The target is the flagellar assembly factor FliW from Campylobacter concisus.

Target sequence (residues unprefixed): MIFSVKSPILGFEHIKTMELIELDKFFVKLASKDDETSFTMINPFALRSYEFDIPSYYEELMDIKESSQLRIYNIIVVALPLEKSTVNFVAPIVCNMDNMTLSQVVLDVTKYPQYGQAEMIENFIQK

Starting antibody Fv (heavy chain H: and light chain L:, each numbered sequentially): VH: QVQLVQSGAEVKKPGASVKVSCKAFGYTFTNFSMHWVRQAPGQGLEWVGWIKPDSGKTNYAQKFQGRVTMTRDTSISTAYMELSRLRSDDTAVYYCARDDGFFDALLIWGQGTMVTVSS VL: DIQMTQSPSSVSASVGDRVTIACRASESILRLLNWYQQRPGKAPQLLIYAASNLDSGVPSRFSGSGSGTDFTLTINSLQPEDFATYYCQQTYTDPLTFGGGTKLEIK

Every structure and outcome here is a computed prediction, not a laboratory measurement.

Variant 1 combines H:F102V, L:N53R and L:Y92V, and is a poorer predicted binder than the start, which remains the incumbent. In CDR-H3, the H:F102 ring lies against N43, F45, R71, I72 and Y73, whereas valine reaches only R71. That loss probably outweighs the new salt bridge from L:R53 in CDR-L2 to E51.

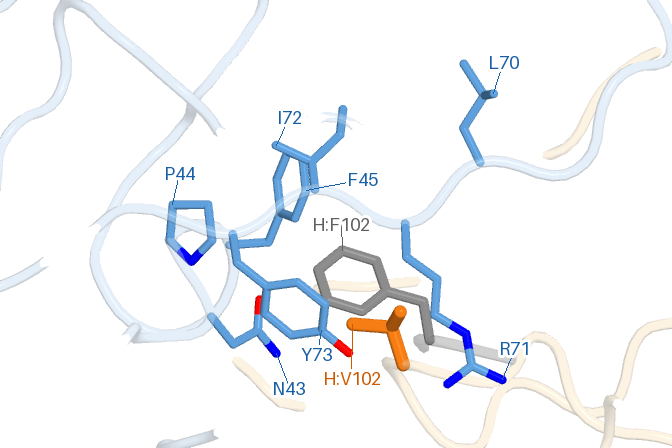
H:F102V near F45, R71 and Y73, with the old side chain gray, the new one orange and target residues blue. The close-ups each come from a single predicted structure, whose polar contacts are dashed; only those that persist from model to model count as bonds in the text.

With H:F102I, H:F103K and H:L107S, all in CDR-H3, predicted affinity falls for variant 2. Isoleucine meets F45, L70, R71 and I72 but misses N43 and Y73, while H:K103 gives up F45. This largely nonpolar patch seems to prefer broad rings.

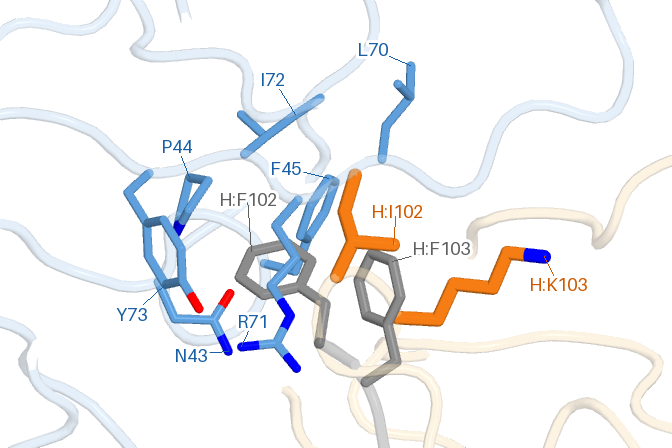
H:F102I and H:F103K beside N43, F45 and Y73.

Variant 3 carries H:G101D, L:L32K and L:T93K, and is expected to be a much weaker binder. It cannot be placed reliably, so its contacts are unknown. Plausibly, lysine suits F26 and A46 less than the CDR-L1 leucine it replaces, and L:K93 is repelled by K25.

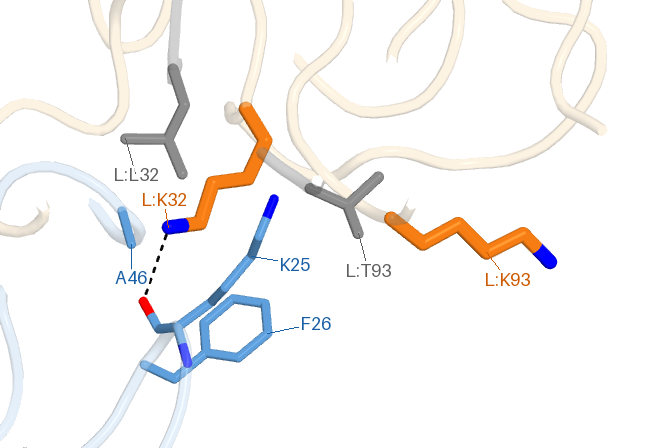
L:L32K and L:T93K with K25, F26 and A46.

Variant 4 introduces H:N31R, H:F102Y and L:L96R. Predicted binding is improved, and it becomes the incumbent. H:Y102 keeps a ring against N43, F45, R71 and Y73 and adds a hydrogen bond to the I72 backbone. Its hydroxyl is a plausible but unisolated contributor, since H:R31 has no lasting contact and L:R96 puts positive charge near K25.

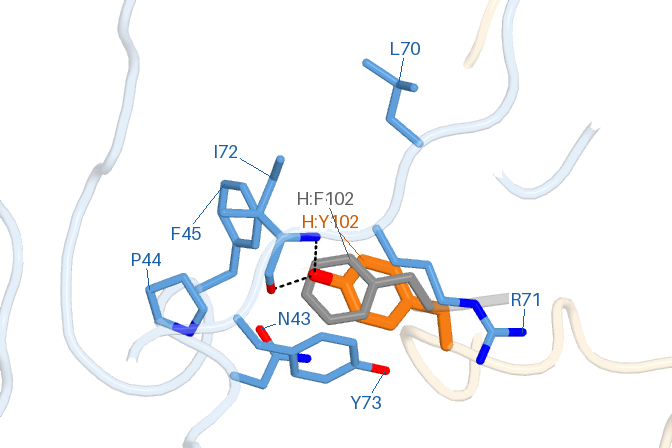
H:F102Y among F45, R71, I72 and Y73.

For variant 5, with H:G101R, L:L30F and L:R31V, predicted affinity falls sharply, and no dependable binding geometry emerges. In the incumbent, the H:G101 backbone bonds to R71, while in CDR-L1, L:L30 rests against F26 and I125 and L:R31 runs along F45 to R48. Added bulk at the first two sites or lost reach at the third could be responsible.

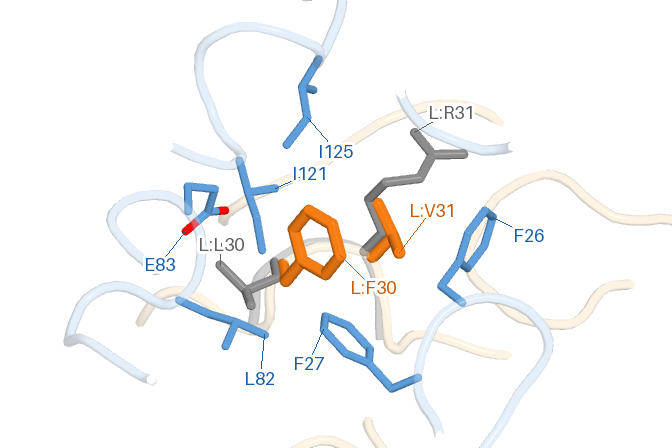
L:L30F and L:R31V near F26 and I125, with the old binder laid onto the new pose.

Variant 6, made of H:G101N, H:Y102F and L:Y92L, is a far poorer predicted binder. The hydrogen bonds from H:101 to R71 and from H:102 to the I72 backbone disappear, and L:92 in CDR-L3 leaves F26. The penalty may reflect both loops losing contacts together.

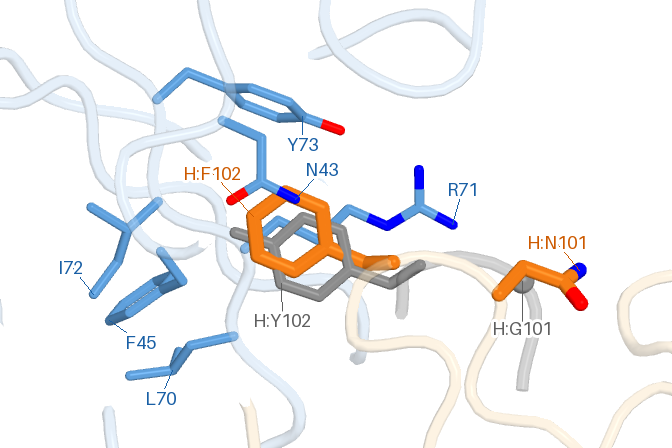
H:Y102F and H:G101N beside N43, R71 and I72.

Variant 7 changes CDR-L3 through L:T91V, L:Y92F and L:R96S. Predicted affinity rises, and all three mutations carry forward. L:V91 retains the backbone hydrogen bond to K25, and L:F92 stays on F26. Serine removes the positive charge beside K25, which may be what lets L:D94 form a new salt bridge with that lysine.

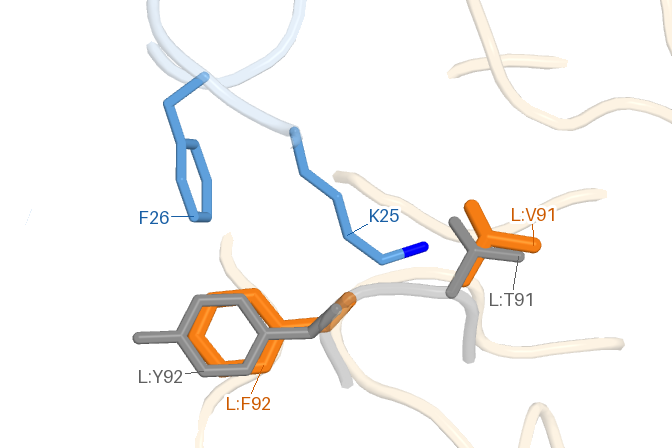
L:Y92F and L:T91V with K25 and F26.

Predicted binding is essentially unchanged by H:F32Y, H:L107D and L:F92L in variant 8, so the incumbent stays. H:Y32 in CDR-H1 gains a hydrogen bond to Q69 and leucine still covers F26, but the L:D94 salt bridge is lost. Gains and losses may cancel.

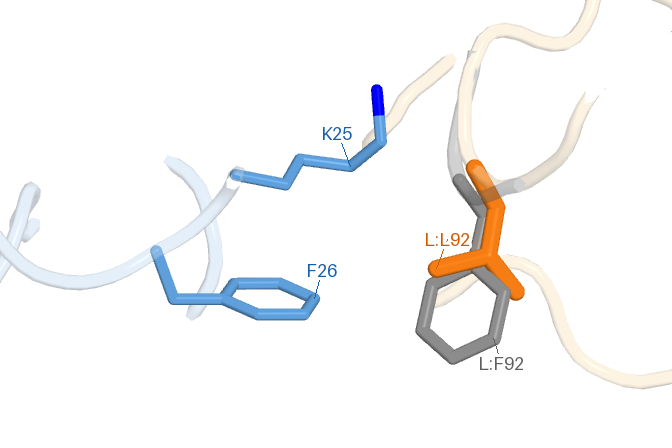
L:F92L next to K25 and F26.

Variant 9 brings H:G101D, H:D104G and L:S96R. It is expected to bind about as well as the incumbent and is not kept. H:D101 preserves the backbone bond to R71. K25 loses its bonds with H:D104 and L:V91 and again faces an arginine, though new hydrogen bonds from H:D100 to R71 and H:Y102 to N43 may compensate.

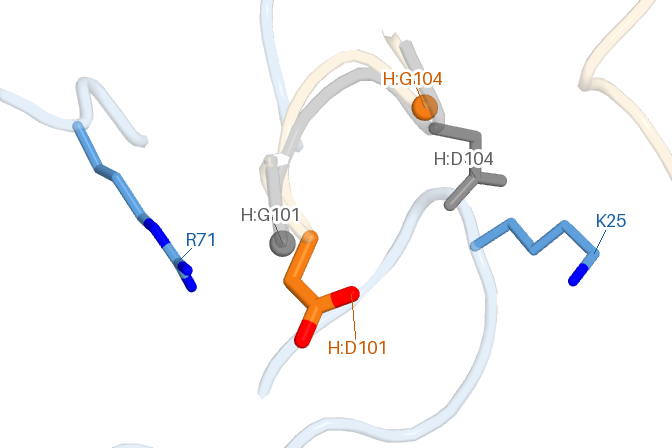
H:G101D and H:D104G with K25 and R71.

Variant 10, with H:K52E, H:F103H and H:D104Y, is a slightly better predicted binder and takes over as incumbent. H:H103 keeps a ring on F45, and H:Y104 lies against K25 in place of a salt bridge. In CDR-H2, H:52 loses a marginal contact with E22. These contacts do not clearly explain the small gain.

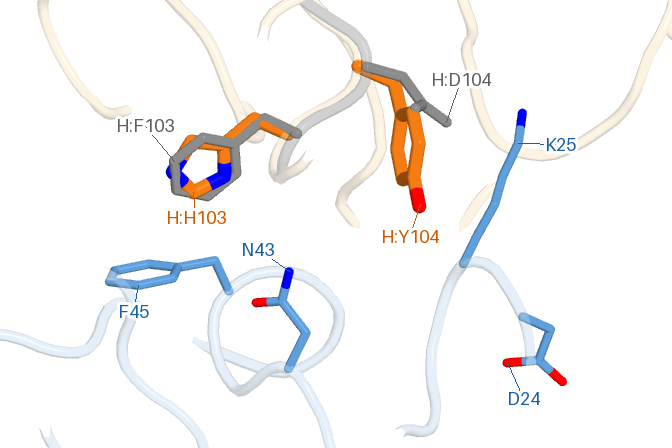
H:F103H and H:D104Y near K25, N43 and F45.

In variant 11, H:Y102L, L:L30M and L:R31F leave predicted binding greatly reduced. The complex is too uncertain to read. Leucine lacks the hydroxyl that bonds to I72, and phenylalanine cannot reproduce the bond from L:R31 to the R48 backbone, so both chains may lose an anchor.

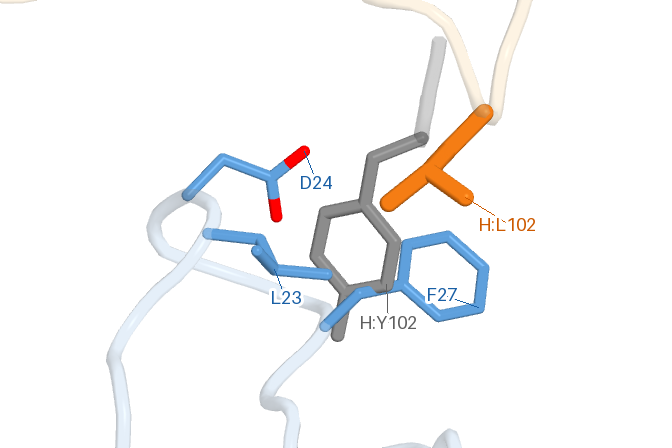
H:Y102L with L23, D24 and F27, the old binder superimposed on the new pose.

Variant 12 tries H:G101D, H:A105S and L:I29V. Predicted affinity holds about level, and the incumbent stands. Where glycine only grazes E22 and R71, aspartate forms a salt bridge with R71 but sits near the negative E22, effects that may offset each other. The other two positions make no sustained target contact before or after.

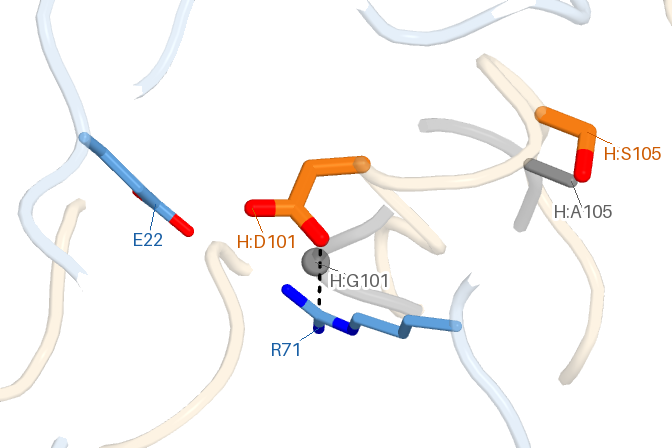
H:G101D and H:A105S near E22 and R71.

Variant 13 has H:G101Y, H:Y102N and L:L30M, and is expected to be a weaker binder. H:N102 still bonds to N43 and the I72 backbone but misses Y73, suggesting that hydrogen bonds cannot fully replace the ring. L:M30 also loses I125 and the L:D94 salt bridge breaks, while H:Y101 engages N43 and R71, so the cause may be shared.

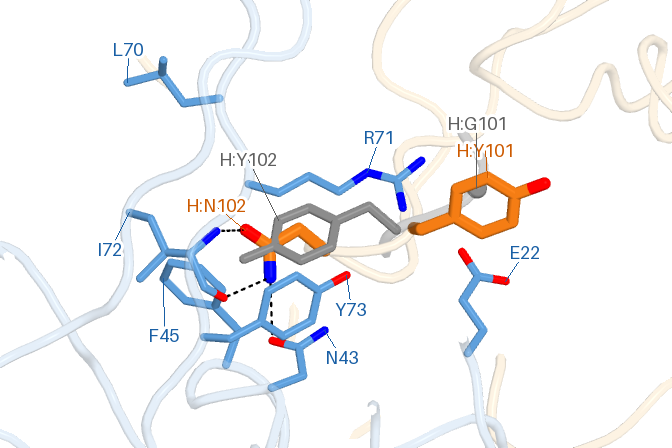
H:Y102N and H:G101Y among N43, R71, I72 and Y73.

With H:G101D, L:L30R and L:F92Y, predicted affinity falls steeply in variant 14. L:R30 keeps I125 but leaves F26, and H:H103 comes off F45. Because H:G101D appears in two neutral variants and L:Y92 in earlier incumbents, the likeliest cause is the charged arginine at a hydrophobic site.

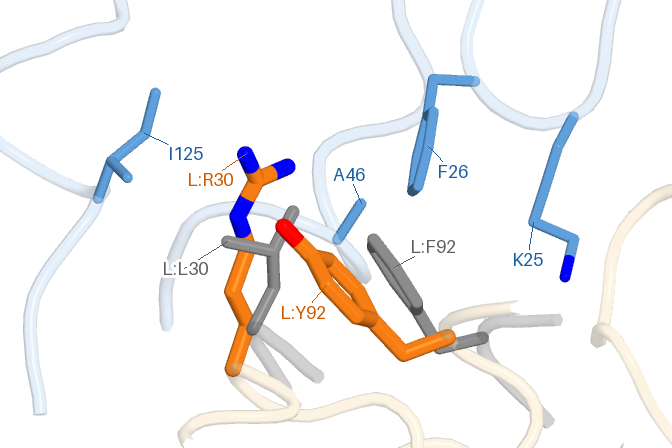
L:L30R and L:F92Y beside K25, F26 and I125.

Variant 15 combines L:R31Y, L:F92E and L:D94Y, and is a much poorer predicted binder, with no trustworthy placement on the target. The mutations remove the arginine spanning A46 to S49, put a charge where a ring meets F26, and take away the acidic partner of K25. Any of these could contribute.

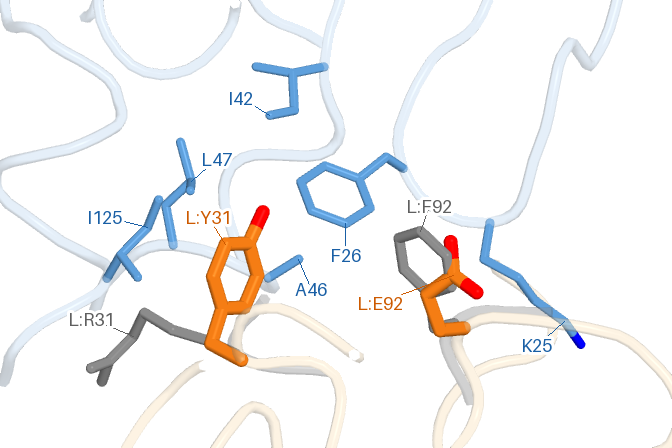
L:R31Y and L:F92E near K25, F26 and A46, with the old binder overlaid on the new pose.

The best design overall is variant 10: VH: QVQLVQSGAEVKKPGASVKVSCKAFGYTFTRFSMHWVRQAPGQGLEWVGWIEPDSGKTNYAQKFQGRVTMTRDTSISTAYMELSRLRSDDTAVYYCARDDGYHYALLIWGQGTMVTVSS VL: DIQMTQSPSSVSASVGDRVTIACRASESILRLLNWYQQRPGKAPQLLIYAASNLDSGVPSRFSGSGSGTDFTLTINSLQPEDFATYYCQQVFTDPSTFGGGTKLEIK

It differs from the start by H:N31R, H:K52E, H:F102Y, H:F103H, H:D104Y, L:T91V, L:Y92F and L:L96S. It is expected to be a far stronger binder, and its interface is modelled with moderate confidence.

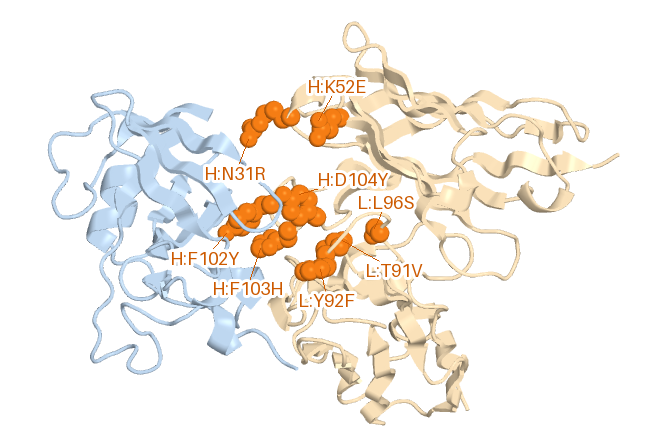
The whole final complex, with the target pale blue, the binder pale orange and side chains that differ from the start as orange spheres.

Against FliW, the predictions favor rings in CDR-H3, above all tyrosine at H:102, which covers the patch formed by N43, F45 and R71 to Y73 while bonding to the I72 backbone. Phenylalanine or histidine at H:103 supports it on F45. On the light chain, they favor hydrophobic side chains around F26, with leucine at L:30 and L:32 and phenylalanine at L:92, plus the long, hydrogen-bonding L:R31 along A46 to S49. K25 is well matched by the acidic L:D94, the L:91 backbone and tyrosine or aspartate at H:104, with a small neutral residue at L:96.

The predictions disfavor nonaromatic residues at H:102, charges around F26 and replacement of L:R31. At H:101, glycine and aspartate are accommodated, whereas arginine, asparagine and tyrosine appear only in poorer predicted binders. Every variant changes several positions at once, so each of these preferences is an inference.